Substitutions in a minibinder against a MarR family regulator

The target is a MarR family winged helix-turn-helix transcriptional regulator from Nocardioidaceae.

Target sequence: MTSMTAFTQTPAWTLATALGRYEQTRREVEVASTLGRAELRLMWLLAQGDPMTLRDVADHLGLEQSTVNRQVNTALEAGLVRRFRAPGCSVYQIEVTEHGAQLFSEDAAWNLGLLDKALAALPPEQRITFPALLSEFVEAYAHALTSSHPAGQVSTRP

Starting binder sequence: MREVLEELAREPPSSPGMARLQRNIIADALELERAPPGESEAVIKELSSHVARYKAPLIVFALTGRLPPERFERLVEILERIKEFIEEKRRE

The predicted pose of the binder on its target:
């Protein structure tokens, strides 16, 4: 609690607040999507194009097997994915269908459209600058996390 | 069409799954070129399926920064030309 008050007047506080509001809106966007939140997580994983077993999916999503079984069954029933066995393989694998790929593509385009509309509220010159700075920040944030873990690495060398 | 497929073949895939779909598209398109008129329905269906499914990894790798915008645009153009070829063969 006391350590937080050191930040209330800093740009880090402003940023944390904006990101919190962004995350709330992002969840609302997921609710409005034709694909549900669970289906979107599954689709982002499988859309990389590599077929996966139920165990692979559970491991990647960090979910219990019963939860994965339910989510995959829902996706199968919706025609987003299909189950098959590769030649010489005794276990079933899951991959995205044509229909699943089409809906995934439409959802991605819809989300890009929302981002584009939001950027249009910025002054024209900032519409390019803001995404570029955000991209740099995201890289730096990931690096800050890695550098805060053990090993005491020297963090800077240009 | 051969030029388009050569362009596709030169694009390095970002994953094994993407590589498989890329190879399947090339093989299907070559088979479609050879198919007699009126005997192309099965190949058209296979090619259309692989083209439609290829869009998913393309989007994932583009939006995660693993596929530069210039390559994404080039791959989209290649897919559009293959889709036009499919439509030409459908009319034969």
């Amino acid at each position: 609690m006391t350590s937080m008050t050191a930040f209330t007047q800093t740009p880090a506080w402003t940023l944390a607040t904006a990101l919190g509001r962004y995350e709330q809106t992002r969840r609302e966007v997921e609710v409005a999507s034709t694909l549900g939140r669970a289906e979107l997580r599954l689709m982002w994983l499988l859309a990389q194009g590599d077929p996966m077993t139920l165990r692979d999916v559970a491991d990647h999503l960090g979910l219990e097997q019963s939860t994965v079984n339910r989510q995959v069954n829902t996706a199968l029933e919706a025609g987003l994915v299909r189950r098959f066995r590769a030649p010489g393989c005794s276990v079933y694998q899951i991959e995205v269908t044509e229909h699943g790929a089409q809906l995934f593509s439409e959802d991605a385009a819809w989300n890009l459209g929302l981002l584009d509309k939001a950027l249009a509220a910025l002054p024209p010159e900032q519409r390019i600058t803001f995404p570029a700075l955000l991209s740099e920040f995201v890289e730096a944030y990931a690096h800050a996390l890695t550098s805060s873990h053990p090993a005491g690495q020297v963090s800077t060398r240009p | 069409m051969r030029e388009v497929l050569e362009e596709l073949a030169r694009e390095p895939p970002s994953s094994p799954g993407m590589a498989r779909l890329q190879r399947n598209i090339i093989a299907d398109a070559l088979e479609l070129e050879r198919a007699p008129p009126g005997e192309s329905e099965a190949v058209i269906k296979e090619l259309s399926s692989h083209v439609a499914r290829y869009k998913a990894p393309l989007i994932v790798f583009a939006l995660t920064g693993r596929l530069p915008p210039e390559r994404f645009e080039r791959l989209v153009e290649i897919l559009e030309r293959i889709k036009e070829f499919i439509e030409e063969k459908r009319r034969e």

All structures and binding effects here are computed, not measured.

Step 1. With binder isoleucine 59 to histidine and phenylalanine 61 to histidine, predicted recognition of the target is far poorer than in the starting design, the initial reference. Both sit in binder helix 3, where Ile59 rests against target Phe104 and Ser105, and Phe61 against target Gln48. The variant has no reliable bound arrangement. Polar imidazoles may replace these hydrophobic surfaces poorly, but their effects cannot be separated.

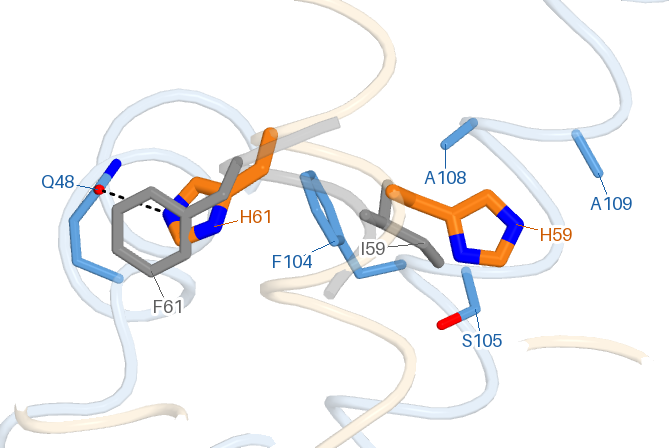
Isoleucine 59 and phenylalanine 61 to histidine near target Gln48, Phe104 and Ser105, with old side chains gray, new ones orange and target residues blue. Dashes in these pictures mark polar contacts in a single prediction; some don't hold up in repeat predictions, and the text doesn't count them.

Step 2. Methionine 18 to proline and valine 76 to isoleucine are evaluated together, and the prediction is favorable. In binder helix 2, Met18 only grazes target Gln48, whereas Pro18 sits against target Gly49; the compact ring may suit this target loop. Binder position 76, in helix 4, has no lasting contact either way. Binder Arg66 gains a hydrogen bond to target Gln48, while binder Ser15 loses one to that residue's backbone. Both substitutions enter the reference.

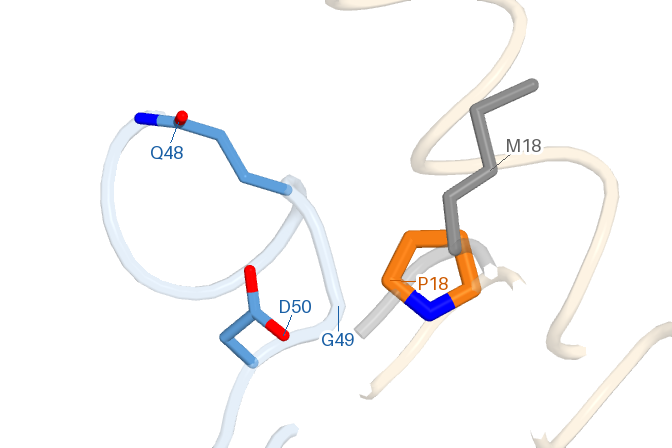
Methionine 18 to proline beside target Gln48, Gly49 and Asp50.

Step 3. The variant with proline 18 to isoleucine and arginine 53 to methionine is predicted to bind more weakly than the reference. Ile18 trades packing against target Gly49 for a marginal contact with Gln48. In helix 3, Met53 keeps arginine's contact with target Glu98 but loses Thr97 and the salt bridge to Glu95. A neutral side chain probably suits this acidic patch less well, though either substitution could be responsible.

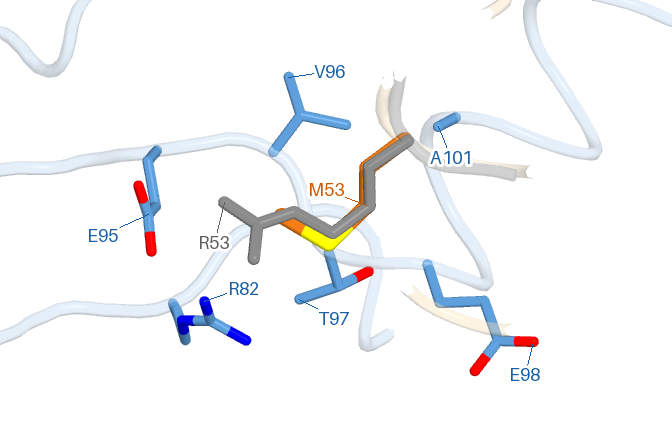
Arginine 53 to methionine near target Glu95, Thr97 and Glu98.

Step 4. Consider glutamine 22 to lysine. Predicted binding is about the same, and the reference stays. Neither side chain at this helix 2 position makes a persistent target contact, so the added charge apparently finds no partner.

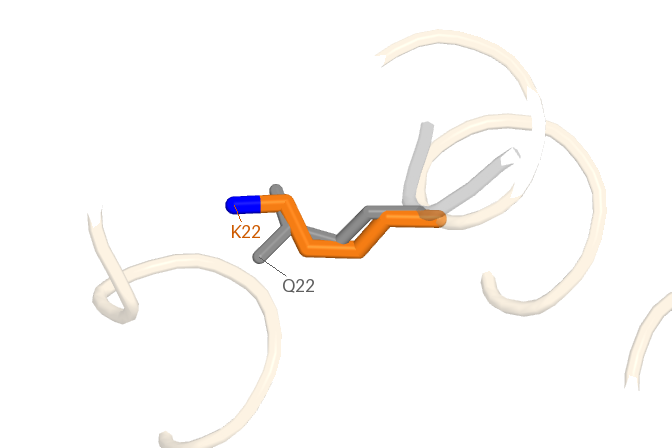
Glutamine 22 to lysine, with no target residue close enough to draw.

Step 5. For proline 18 to glutamine, the modelled interface is likely worse than the reference's. Gln18 gives up target Gly49 and finds no stable replacement. Binder Pro57 picks up target Ala47, while binder Ala56 loses target Ala101. This lone substitution supports proline at 18, perhaps for its backbone rigidity as well as its packing.

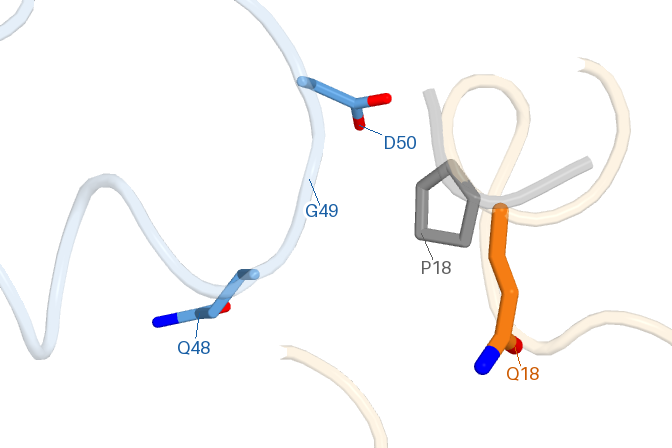
Proline 18 to glutamine beside target Gln48, Gly49 and Asp50.

Step 6. With arginine 20 to lysine and serine 49 to histidine, predicted recognition is poorer than in the reference. In helix 2, Lys20 loses arginine's faint contact with target Pro51. In helix 3, His49 retains serine's hydrogen bond to target Glu98 but not its packing. Binder Arg53 gains a hydrogen bond to the target Val96 backbone, which apparently does not compensate.

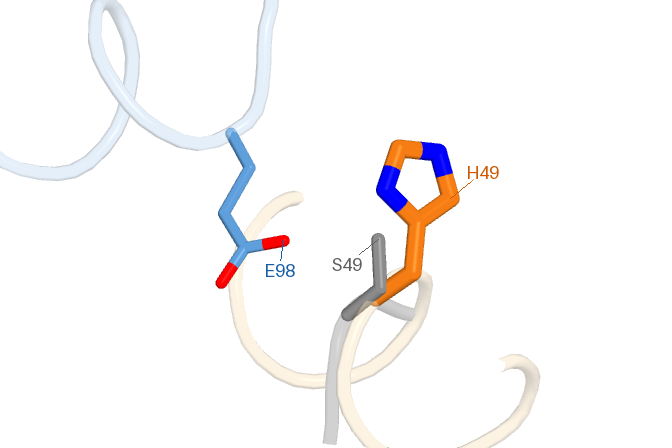
Serine 49 to histidine beside target Glu98.

Step 7. Serine 48 to asparagine and arginine 53 to asparagine are assessed, and the computed call is strongly unfavorable. Binder position 48, in helix 3, skims target Glu98 before and after. Asn53 makes only glancing contacts, losing the salt bridge to target Glu95 and the packing against Thr97 and Glu98. As in step 3, arginine's reach and charge appear to matter.

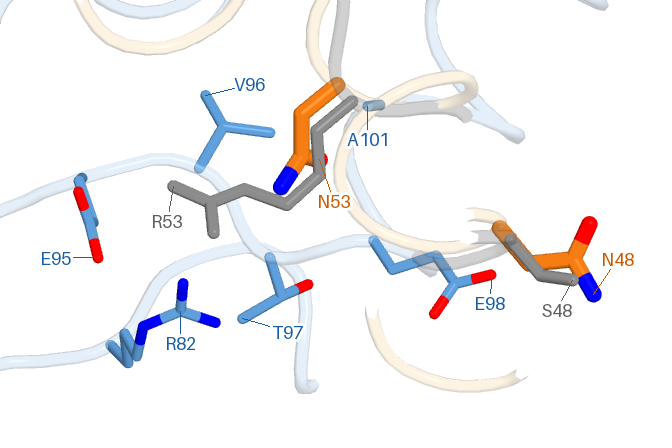
Serine 48 and arginine 53 to asparagine near target Glu95, Thr97 and Glu98.

Step 8. The variant with proline 16 to glutamine and isoleucine 59 to tyrosine is expected to bind far more weakly than the reference. Binder position 16, in helix 2, still just brushes target Asp50. Tyr59 keeps target Ser105 but exchanges Phe104 for Ala108. The larger ring may fit poorly against Phe104, although removing a proline could also contribute.

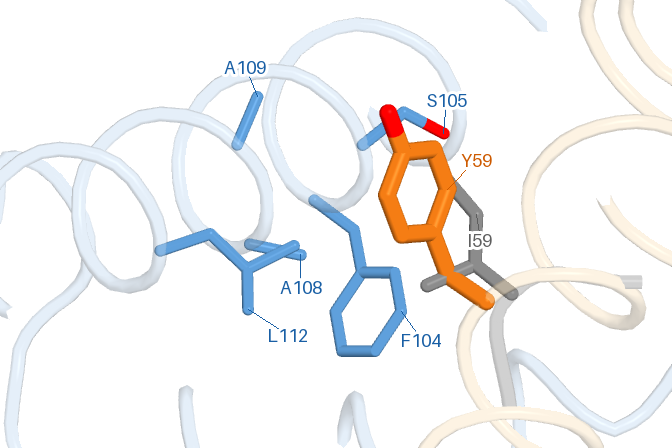
Isoleucine 59 to tyrosine near target Phe104, Ser105 and Ala108.

Step 9. Take serine 15 to tyrosine with threonine 64 to methionine. The pair greatly harms predicted binding. In the reference, Ser15 in a binder loop lightly touches target Asp50, and Thr64 in helix 3 lightly touches target Trp44. The variant cannot be placed on the target with confidence. Added bulk is a possible cause, but such slight contacts do not explain the loss.

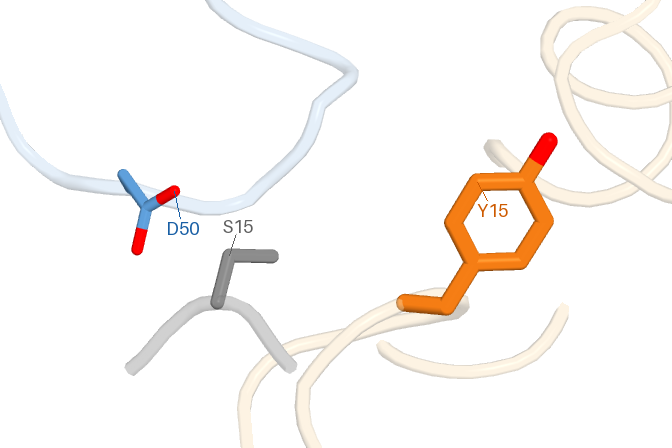
Serine 15 to tyrosine near target Asp50, with the variant laid onto the reference pose.

Step 10. For arginine 53 to alanine and valine 60 to alanine, the modelled interface is likely far worse than the reference's. No dependable complex emerges. Val60, in helix 3, normally nestles among target Trp44, Ala47, Gln48 and Phe104. The pair trims this largely hydrophobic contact and removes the charge that pairs with target Glu95; either loss could be costly.

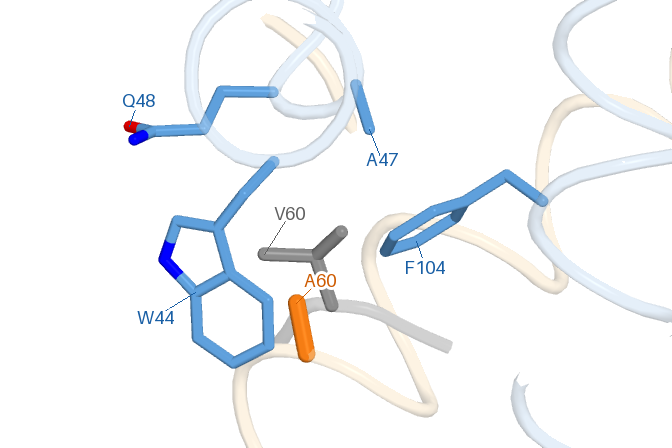
Valine 60 to alanine among target Trp44, Ala47, Gln48 and Phe104.

Step 11. With lysine 55 to isoleucine and leucine 63 to serine, both in helix 3, predicted recognition is far poorer than in the reference. Ile55, like lysine, scarcely reaches target Ser105. Ser63 still meets target Trp44, but a small hydroxyl group probably covers the indole less well than leucine. Binder Ile59 gains target Ala108, and binder Arg66 loses its hydrogen bond to target Gln48.

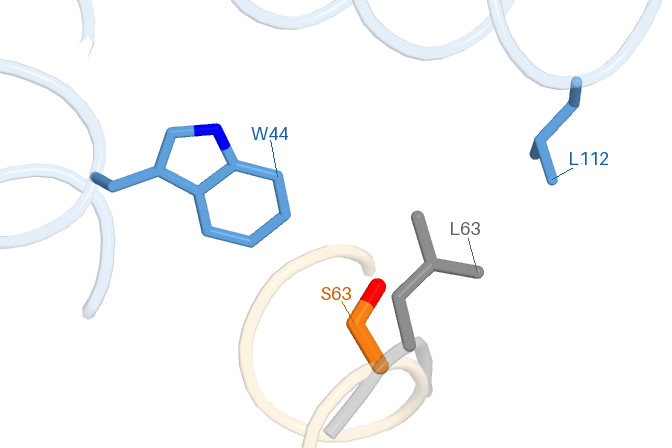
Leucine 63 to serine near target Trp44 and Leu112.

Step 12. Proline 18 to glutamine and lysine 55 to alanine are evaluated, and the prediction is strongly unfavorable. Gln18 now forms a hydrogen bond between its backbone and that of target Gln48, while Ala55 has no lasting contact. Binder Arg20 gains a salt bridge to target Asp50, and binder Phe61 reaches target Trp44. However, binder Arg53, Pro57 and Ile59 lose packing against target Glu98, Gln48 and Phe104, respectively, suggesting that helix 3 sits less well.

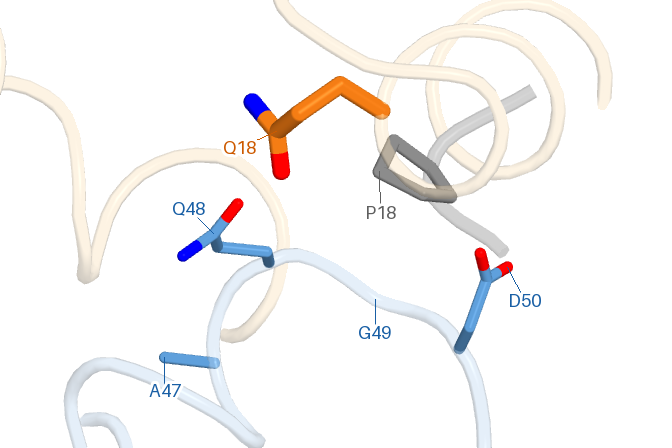
Proline 18 to glutamine near target Ala47, Gln48, Gly49 and Asp50.

Step 13. The phenylalanine 61 to methionine variant is predicted to be a far weaker binder than the reference. Phe61 only grazes target Gln48 here, and Met61 makes no steady contact. Binder Pro57 and Arg66 also lose their hold on that glutamine, so the aromatic ring may help position its neighbors.

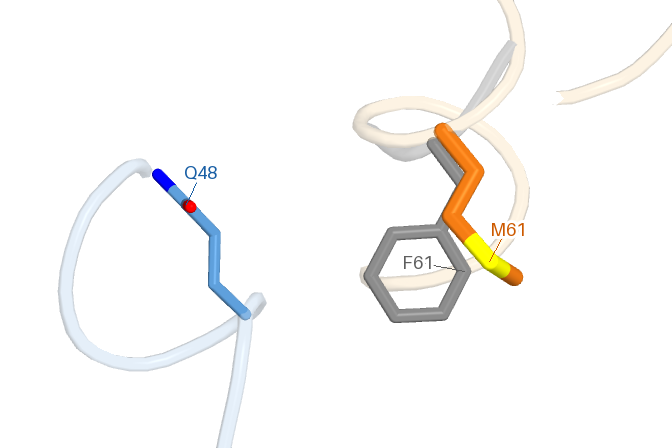
Phenylalanine 61 to methionine beside target Gln48.

Step 14. Consider proline 13 to alanine with proline 57 to leucine. Together they help predicted binding. Binder loop position 13 has no persistent contact either way, and Leu57, like proline, lies against target Gln48. Binder Arg20 and Arg53 gain hydrogen bonds to the backbones of target Gly49 and Val96, respectively, and binder Thr64 packs against target Trp44. Binder Pro18, Arg53 and Val60 lose packing against target Gly49, Glu98 and Ala47, respectively. Removing a proline may relax helix 3, though that effect is not isolated. Both substitutions enter the reference.

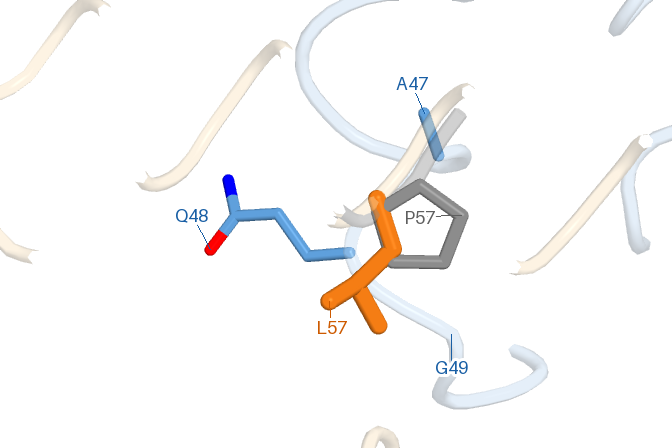
Proline 57 to leucine beside target Ala47, Gln48 and Gly49.

Step 15. For alanine 56 to glutamate, the modelled interface is likely far worse than the reference's. The methyl of Ala56, in helix 3, tucks against target Ala101 and Phe104, whereas the variant finds no convincing placement. This nonpolar site probably cannot accommodate a longer, charged side chain.

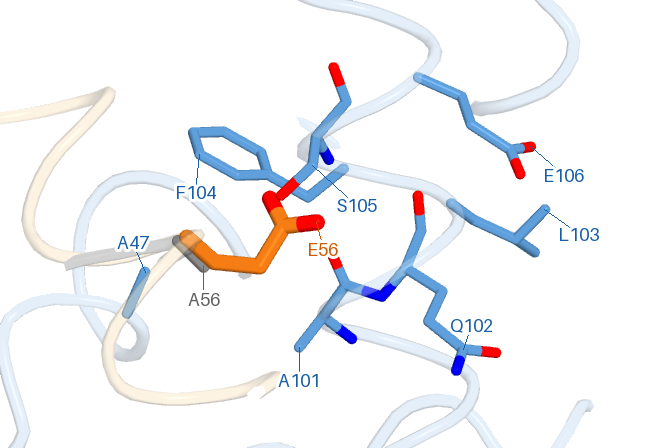
Alanine 56 to glutamate near target Ala101 and Phe104, with the variant laid onto the reference pose.

Step 16. With proline 16 to serine and serine 49 to arginine, predicted recognition is poorer than in the reference. Ser16 loses a faint contact with target Asp50. Where Ser49 skims target Glu98, Arg49 forms a salt bridge with target Glu95 but presses against target Arg82, which may repel it. Binder Arg53 packs against target Glu95 and moves its hydrogen bond from target Val96 to Gly49. Binder Gly17 and Arg20 lose their hydrogen bonds to the target loop.

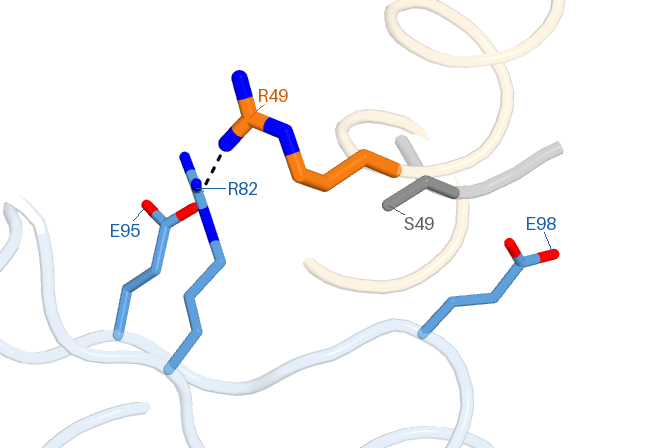
Serine 49 to arginine near target Arg82, Glu95 and Glu98.

Step 17. Leucine 57 to alanine is assessed, and the computed call is favorable. Ala57 keeps the packing against target Gln48 and adds a backbone-to-backbone hydrogen bond with target Ala47, suggesting that a small side chain lets helix 3 approach more closely. Binder Arg53 gains packing against target Val96, while binder Arg20 loses its bond to target Gly49 and binder Thr64 its packing against target Trp44. Ala57 enters the reference.

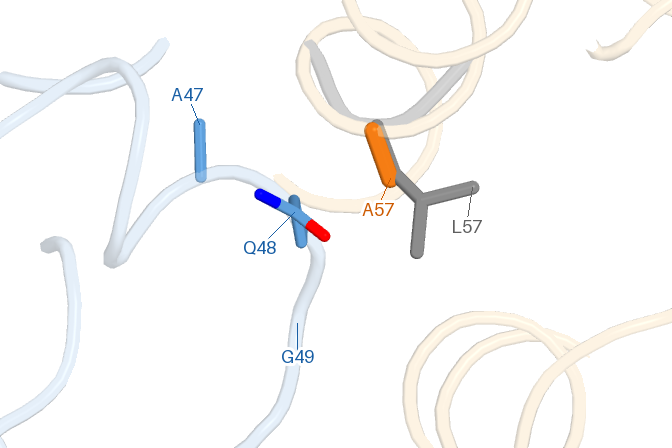
Leucine 57 to alanine beside target Ala47, Gln48 and Gly49.

Step 18. The variant with proline 18 to phenylalanine and alanine 56 to tyrosine is expected to bind more weakly than the reference. Phe18 loses a slight contact with target Gln48. Tyr56 keeps target Ala101 and Phe104, adds Met43, Leu46, Ala47 and Val96, and hydrogen bonds to the Met43 and Ala47 backbones. Binder Ser15, Val60 and Thr64 also gain contacts, but binder Gly17 and Ala57 lose their backbone hydrogen bonds, and Arg53 its packing against target Val96. Tyrosine may displace its neighbors, or losing Pro18 may outweigh the gains.

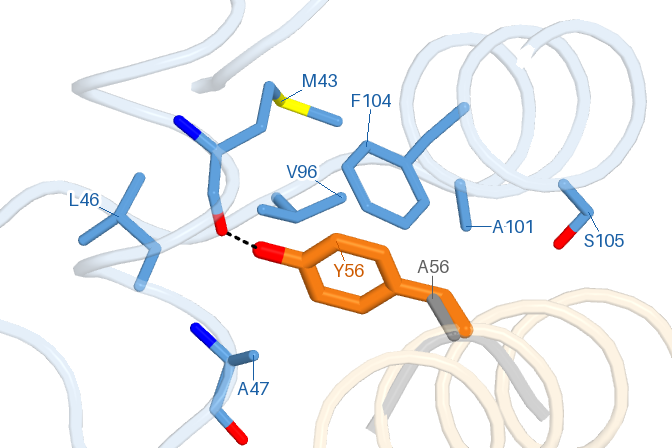
Alanine 56 to tyrosine among target Met43, Leu46, Ala47, Val96, Ala101 and Phe104.

The best design is the reference from step 17, predicted to bind far better than the start. It carries proline 13 to alanine, methionine 18 to proline, proline 57 to alanine and valine 76 to isoleucine.

Final binder sequence: MREVLEELAREPASSPGPARLQRNIIADALELERAPPGESEAVIKELSSHVARYKAALIVFALTGRLPPERFERLIEILERIKEFIEEKRRE

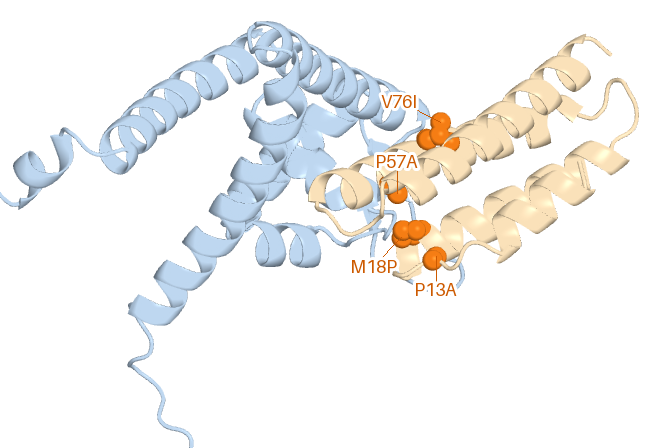
The final complex, with the target pale blue, the binder pale orange and side chains that differ from the start as orange spheres.

The predictions favor an interface carried by binder helix 3, with aliphatic Ile59, Val60 and Leu63 covering target Trp44, Phe104 and Leu112, and a long, positive Arg53 pairing with target Glu95. Those preferences are inferred from paired substitutions. Single substitutions favor alanine over glutamate at binder position 56, alanine over leucine at 57, phenylalanine over methionine at 61 and proline over glutamine at 18. From helix 2, binder Gly17 and Arg20 hold target Asp50 through a backbone hydrogen bond and a salt bridge.

The predictions disfavor polar or charged groups on the hydrophobic face of helix 3 and, less certainly, a neutral residue at binder position 53 or extra positive charge beside target Arg82. They favor keeping this helix closely seated over adding contacts that come at the expense of existing ones.